Interviewer: The target is a cupin domain-containing protein from Phyllobacteriaceae.

Target sequence: MTATEQFIVEDGPYALWSPARIEDMQANIWSGKVGTVLVSETETFRVWHISIAPGERLPFHRHVLDYFWTVLSNGRARSHYEGGAVRETTYCAGDTRHFSFAPGEHMVHDLENVGDETLVFVTVEMKAGKNAPLAL

Starting nanobody, numbered sequentially along the chain: QVKLQESGGGLVQPGGSLRLSCASSVPINTLLRMGWYRQAPGKQRELVAGIFRGGLTFYADSVKGRFTISRDDAKNTVFLQMNSLTTEDTAVYYCNANLGKGILSTDYWGQGTQVTVSS

A model of the two together, with the target as the first chain:
Amino acid sequence: MTATEQFIVEDGPYALWSPARIEDMQANIWSGKVGTVLVSETETFRVWHISIAPGERLPFHRHVLDYFWTVLSNGRARSHYEGGAVRETTYCAGDTRHFSFAPGEHMVHDLENVGDETLVFVTVEMKAGKNAPLAL
Amino acid sequence: QVKLQESGGGLVQPGGSLRLSCASSVPINTLLRMGWYRQAPGKQRELVAGIFRGGLTFYADSVKGRFTISRDDAKNTVFLQMNSLTTEDTAVYYCNANLGKGILSTDYWGQGTQVTVSS
């Protein structure tokens, strides 16, 4: 079974966001901390582990590097995006997704665990590419 | 492709005011957000203020209460009103715009306008 996603809100004025979520986005719009723990870094890669308990969230962060994740757990998450979009994703353990960015392109979002299992990912960023890595 | 042109920079005494303008080549109601960043010599570029398409604004702590960002959709222009200026505000000020497509965004930058606060 592969991960599936559904937009709750495709674009919007943030009317349903809590003040705390808005404040977190504003504080972290340039944050390159795309995971819970940076576990390895070389000249070419950054490797992150993500672990999010039920009801917890990974704060807003900015993706600028090509990357992929592999999810190691089943679960459901909700992501809020810089533009106001809200998307839910259902994950199946072993699912893997790749993302690439054109020059100057980015994605800013959070990740909230809305399921009853701990969400666990490995995320690998490739530092050689079209955009410079963000400082940590 | 979004082209941004800043204007309104200059020399001003401490305690004075300036108003920066940023004209966009595209309707600003099609942009996710616009904002102002600044860079002083030897320092990294830092956020000053931003305004989202829906009107949500945000400011760096160092300028809260002194600077106000606003927009005029009819003129495709974003403004930064800067009051109570100090020498710490001296920098090149850059206009920034974000064109959003779904969950992705692209940053566009102007060429900058110099603000110098000096007696």

Designer: Every structure and outcome here is a computed prediction, not a laboratory measurement.

Interviewer: The first step changes the binder's Arg33 to Lys, Ser105 to Asp and Asp107 to Leu. Is that a gain or a loss?

Designer: A large predicted loss, so the starting design remains the reference. In CDR3, Asp107 forms a salt bridge with the target's Arg62 and a hydrogen bond to its His106, and leucine's side chain can make neither. That may matter, but the variant has no reliable placement on the target, and the three substitutions share the blame.

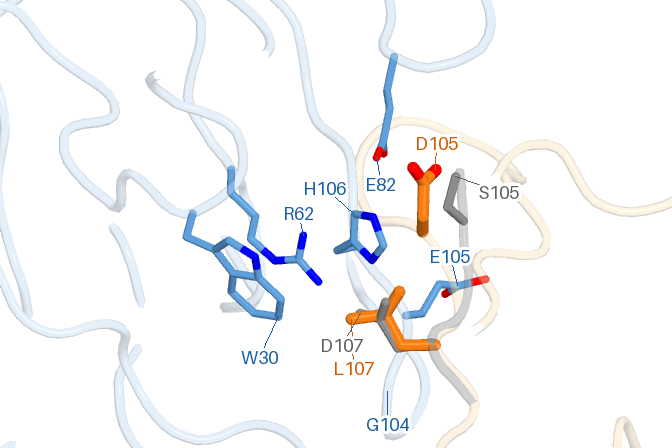
Ser105 to Asp and Asp107 to Leu, overlaid on the earlier pose near the target's Arg62 and His106, with old side chains gray, new ones orange and target residues blue. The close-ups each come from a single predicted structure, whose polar contacts are dashed; the text goes by what most predictions agree on, which may be fewer bonds.

Interviewer: How do Phe58 to Leu and Leu104 to Tyr change binding?

Designer: They leave predicted binding about as is, and the reference stands. In CDR2, leucine rests against the target's Gln26 as phenylalanine does. In CDR3, tyrosine keeps the target's Phe101 and Glu105 but loses its Met107, so the larger ring finds no new partner.

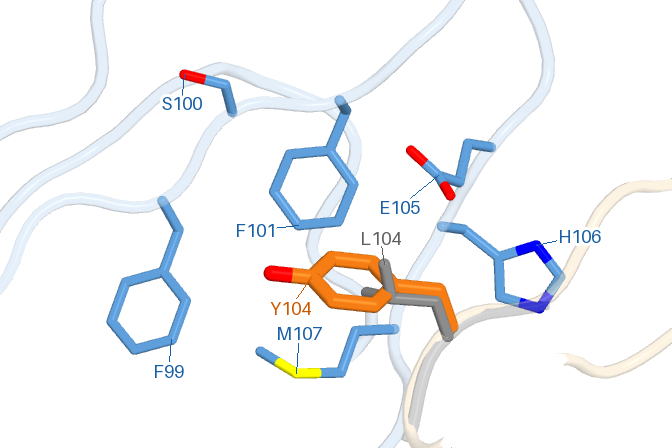
Leu104 to Tyr beside the target's Phe101, Glu105 and Met107.

Interviewer: With Leu32 to Phe and Asp107 to Arg, does the binder hold on more tightly?

Designer: No, its modelled grip loosens greatly, and both are dropped. No dependable pose emerges. Reversing the charge at 107 would put arginine opposite the target's Arg62, a plausible repulsion. Phenylalanine might also crowd the target's Glu82 and Gly83, where Leu32 of CDR1 sits.

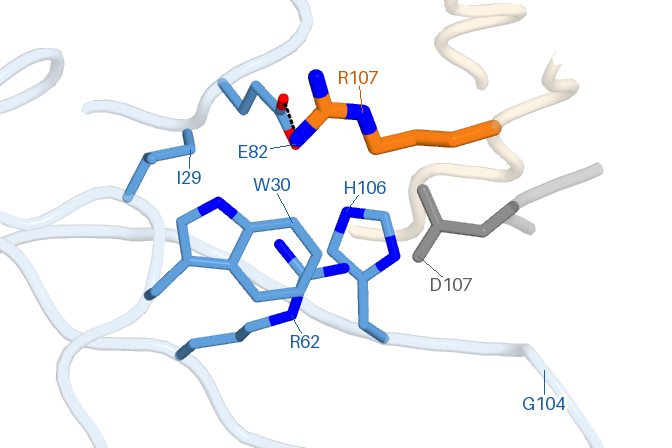
Asp107 to Arg near the target's Arg62, Gly104 and His106.

Interviewer: Would Leu56 to Ser help or hurt?

Designer: It is predicted to hurt, so leucine stays. This CDR2 residue lies against the target's Tyr14 and Ile22, whereas serine only grazes its Ile22 and Gln26. The binder's Phe52 picks up contacts, but apparently not enough to replace that hydrophobic packing.

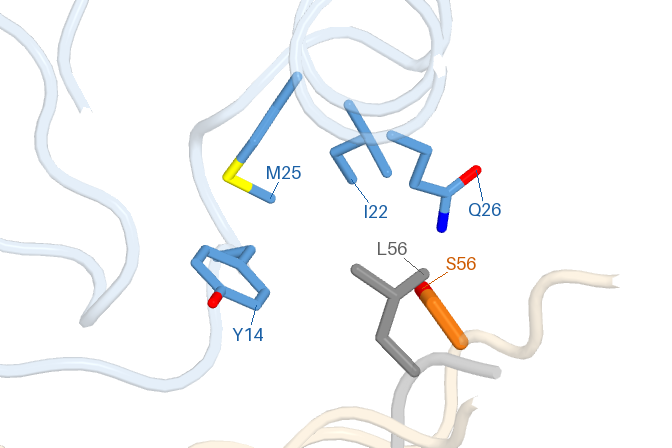
Leu56 to Ser beside the target's Tyr14, Ile22 and Gln26.

Interviewer: Are Leu104 to Arg and Ser105 to Ala likely to make the binder stickier?

Designer: Yes, stickier in the prediction, and this becomes the reference. Arg104 gives up the target's Met107 but still lies along its Phe101 and Glu105, adding a salt bridge to Glu105 and a hydrogen bond to the backbone of the target's Ser100. Ala105 keeps the bonds to the target's His106, which use the binder's backbone and need no hydroxyl. Arginine's new bonds are a plausible cause, though neither substitution appears alone.

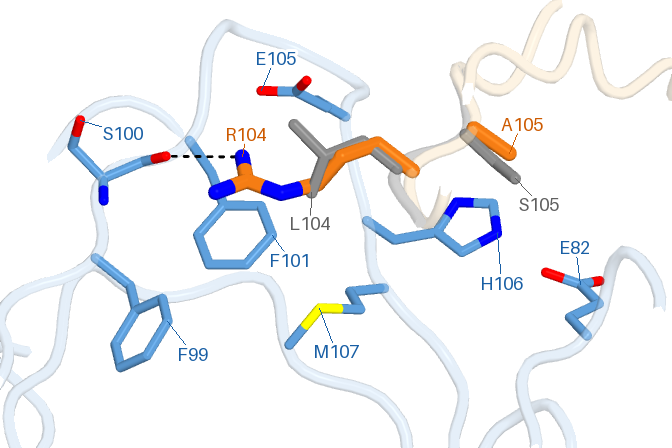
Leu104 to Arg and Ser105 to Ala with the target's Ser100, Phe101, Glu105 and His106.

Interviewer: What do Gly54 to Ser, Gly100 to Leu and Ile103 to Val do?

Designer: They strengthen predicted binding, and all three join the reference. Neither glycine has a steady contact. Now Ser54 in CDR2 meets the target's Tyr14, and Leu100 in CDR3 takes over the target's Gly83 from the binder's Leu32. Val103 keeps the target's Tyr81, trading its Phe7 and Met107 for its Arg87. Filling empty space may help, but the credit is shared.

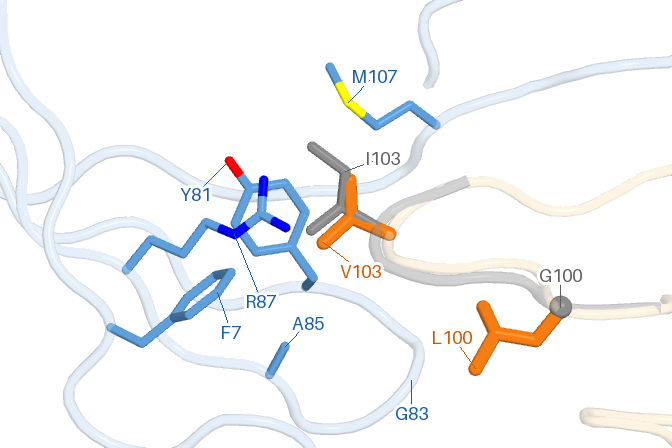
Ile103 to Val and Gly100 to Leu near the target's Tyr81, Gly83 and Arg87.

Interviewer: Is Arg33 to His a gain or a loss, in your view?

Designer: A predicted loss, so arginine stays. This CDR1 residue touches the target's Ile29 and pairs with its Glu82, though it also sits near the positive Arg62. Histidine makes only a hydrogen bond to Glu82, and the binder's Phe58 loses Ile29 too. The ring seems a poor replacement, which doesn't mean that only arginine can serve.

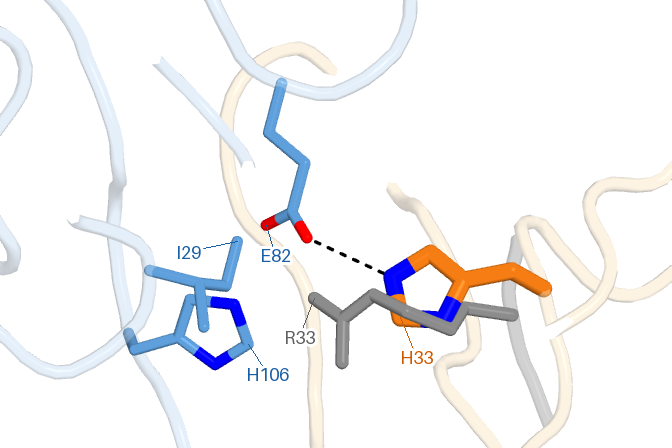
Arg33 to His with the target's Ile29 and Glu82.

Interviewer: How do Asn98 to Gln and Arg104 to Ile change things?

Designer: They erode predicted binding severely, and neither is kept. Isoleucine touches the target's Met107 but forfeits arginine's salt bridge and hydrogen bond. In CDR3, Asn98 only brushes the target's His106, while the longer glutamine hydrogen-bonds to its Glu82. The binder's Arg33 loses both Glu82 and Ile29, so the damage could come from either site.

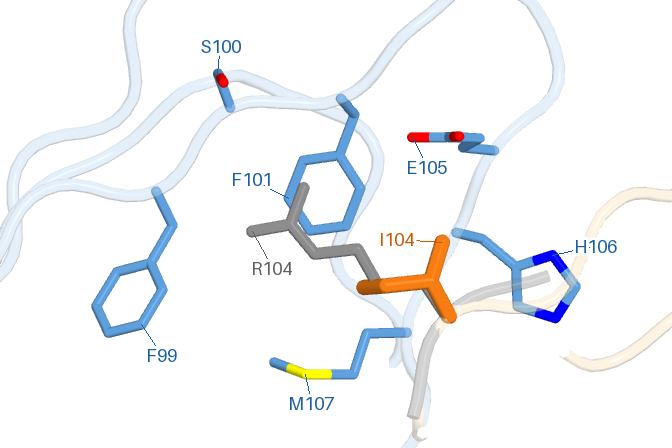
Arg104 to Ile beside the target's Ser100, Phe101, Glu105 and Met107.

Interviewer: Does the variant with Leu32 to Ile and Asn98 to Asp grip more tightly?

Designer: No, its computed grip loosens, and the reference holds. Ile32 touches the target's Gly83 instead of its Glu82. Asp98 brings a negative charge close to that same glutamate, which probably repels it.

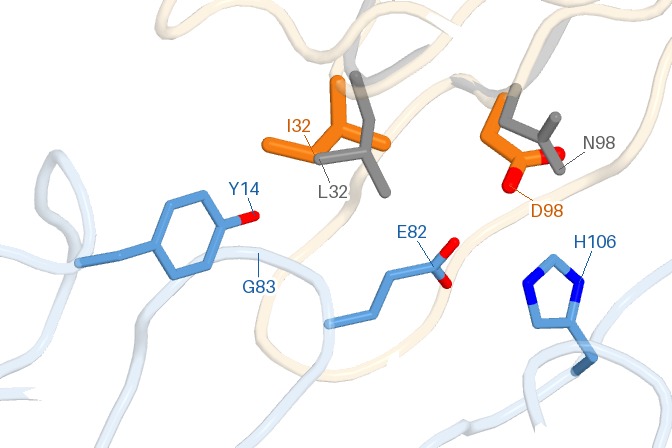
Leu32 to Ile and Asn98 to Asp near the target's Glu82, Gly83 and His106.

Interviewer: Would Leu56 to Arg with Arg104 to Glu help or hurt?

Designer: The pair is predicted to hurt badly and is discarded. Without a trustworthy pose, I can only infer from the old contacts. Glutamate would face the target's Glu105, turning attraction into repulsion, while arginine would bring charge to the hydrophobic patch at its Tyr14 and Ile22.

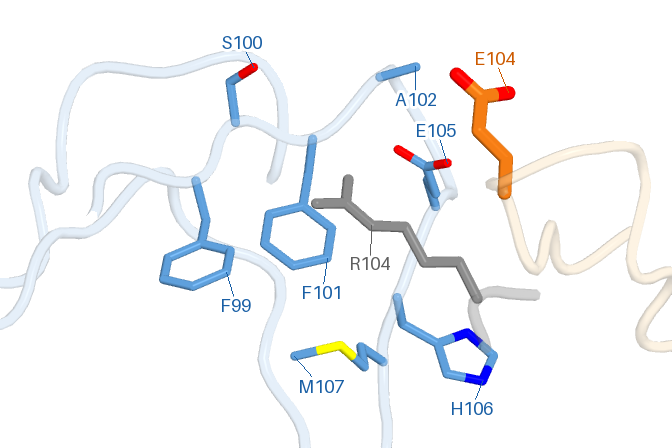
Arg104 to Glu, overlaid on the earlier pose near the target's Ser100, Phe101 and Glu105.

Interviewer: Might Leu32 to Met and Leu100 to Phe make it stickier?

Designer: No, much less sticky in the model, so both leucines stay. Met32 leaves the target's Glu82 and scarcely reaches its Gly83, while Phe100 covers both. Elsewhere, the binder's Arg33 and Phe58 lose the target's Ile29, and Phe52 loses its Met25. Extra bulk may disturb the neighboring fit.

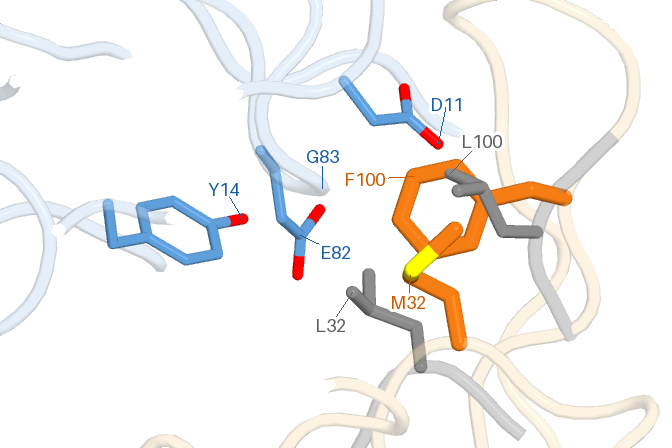
Leu100 to Phe and Leu32 to Met beside the target's Glu82 and Gly83.

Interviewer: What do Asn29 to Ser and Leu56 to Gly do to binding?

Designer: They weaken it in the prediction and are left behind. The binder's position 29, in CDR1, has no steady contact either way. Glycine abandons the target's Tyr14 and Ile22, just skimming its Gln26, and the binder's Phe58 loses the target's Ile29. As with serine, removing leucine's packing is the likely cost.

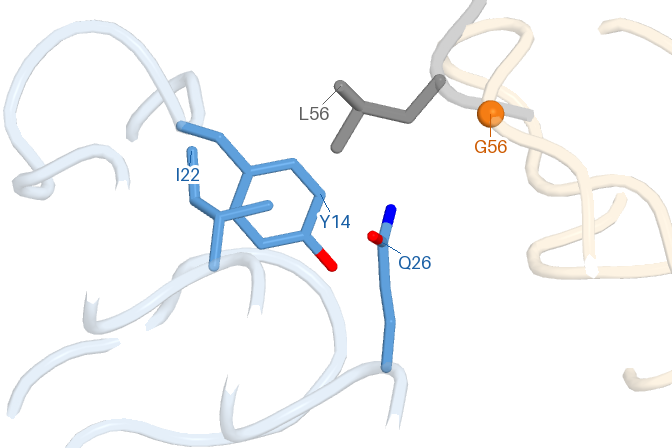
Leu56 to Gly near the target's Tyr14, Ile22 and Gln26.

Interviewer: Is Phe52 to Asn a gain or a loss?

Designer: A predicted gain, giving a new reference. In CDR2, phenylalanine presses against the target's Tyr14 and Met25. Asparagine hydrogen-bonds to Tyr14 instead, and the binder's Phe58 takes over Met25. That exchange seems to outweigh two losses: the hydrogen bond from framework Tyr37 to the target's Trp30, and Leu100's contact with the target's Gly83.

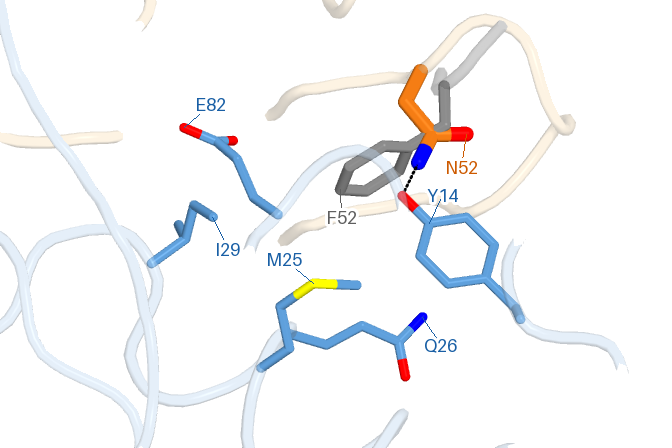
Phe52 to Asn with the target's Tyr14 and Met25.

Interviewer: How do Arg33 to Ser and Asn98 to Ser affect binding?

Designer: They boost predicted binding, and both enter the reference. Ser33 gives up the target's Ile29 and the salt bridge to its Glu82, but also removes a positive charge near its Arg62. Ser98 still only brushes the target's His106, and Leu100 regains the target's Gly83. Histidine at 33 also sheds the charge yet fares worse, so charge relief alone is not enough. Small size at these two positions may matter, though the contacts don't settle it.

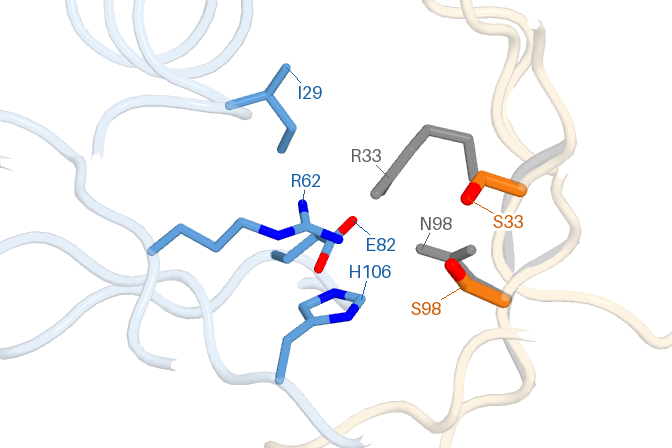
Arg33 to Ser and Asn98 to Ser near the target's Arg62, Glu82 and His106.

Interviewer: Does Ser98 to Arg tighten the hold?

Designer: No, the predicted hold loosens greatly, so serine stays. Arg98 recreates the old Arg33 contacts, touching the target's Ile29 and pairing with its Glu82 near its Arg62. But the binder shifts. Despite a few new contacts, Asn52 and Ser54 lose the target's Tyr14, and framework Leu47 loses its Trp30. A salt bridge apparently cannot repay that displacement.

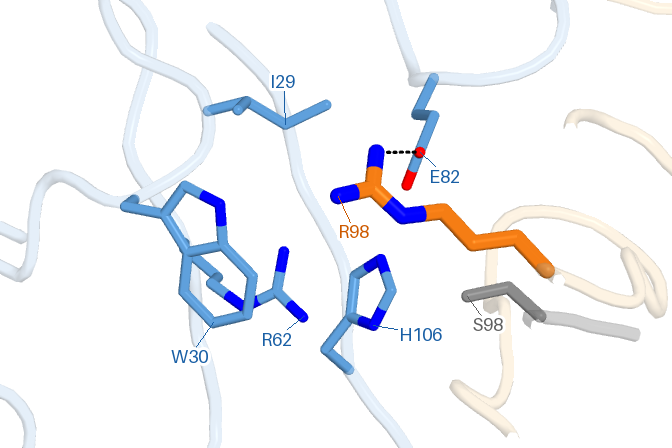
Ser98 to Arg among the target's Ile29, Arg62 and Glu82.

Interviewer: Which design comes out best overall?

Designer: The reference from step fourteen, predicted to bind far better than the start, with a confidently modelled interface. It carries Ser33, Asn52, Ser54, Ser98, Leu100, Val103, Arg104 and Ala105.

Final sequence: QVKLQESGGGLVQPGGSLRLSCASSVPINTLLSMGWYRQAPGKQRELVAGINRSGLTFYADSVKGRFTISRDDAKNTVFLQMNSLTTEDTAVYYCNASLLKGVRATDYWGQGTQVTVSS

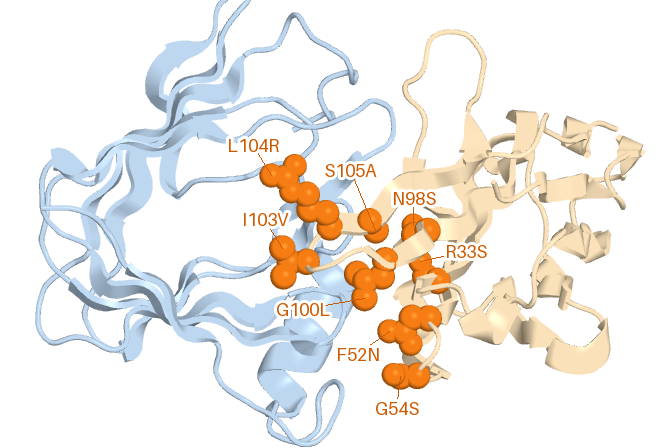
The final complex, with the target pale blue, the binder pale orange and side chains that differ from the start as orange spheres.

Interviewer: What does this target want from a binder?

Designer: In CDR3, the predictions favor an acid at 107 facing the target's Arg62, arginine at 104 facing its Glu105, and a small residue at 105 whose backbone pairs with its His106. Modest hydrophobic side chains at binder positions 32, 100 and 103 cover the target's Glu82, Gly83 and Tyr81.

In CDR2, they favor leucine at 56 against the target's Tyr14 and Ile22, with small polar residues at 52 and 54 meeting Tyr14. The binder's Phe58 covers the target's Met25, Gln26 and Ile29, while framework Tyr37 and Leu47 rest on its Trp30.

They also favor serines together at binder positions 33 and 98, and disfavor shrinking Leu56 or putting arginine at 98. Charge reversals at 104 or 107, an acid at 98 and extra bulk at 32 or 100 look risky too, though each appears only alongside other substitutions.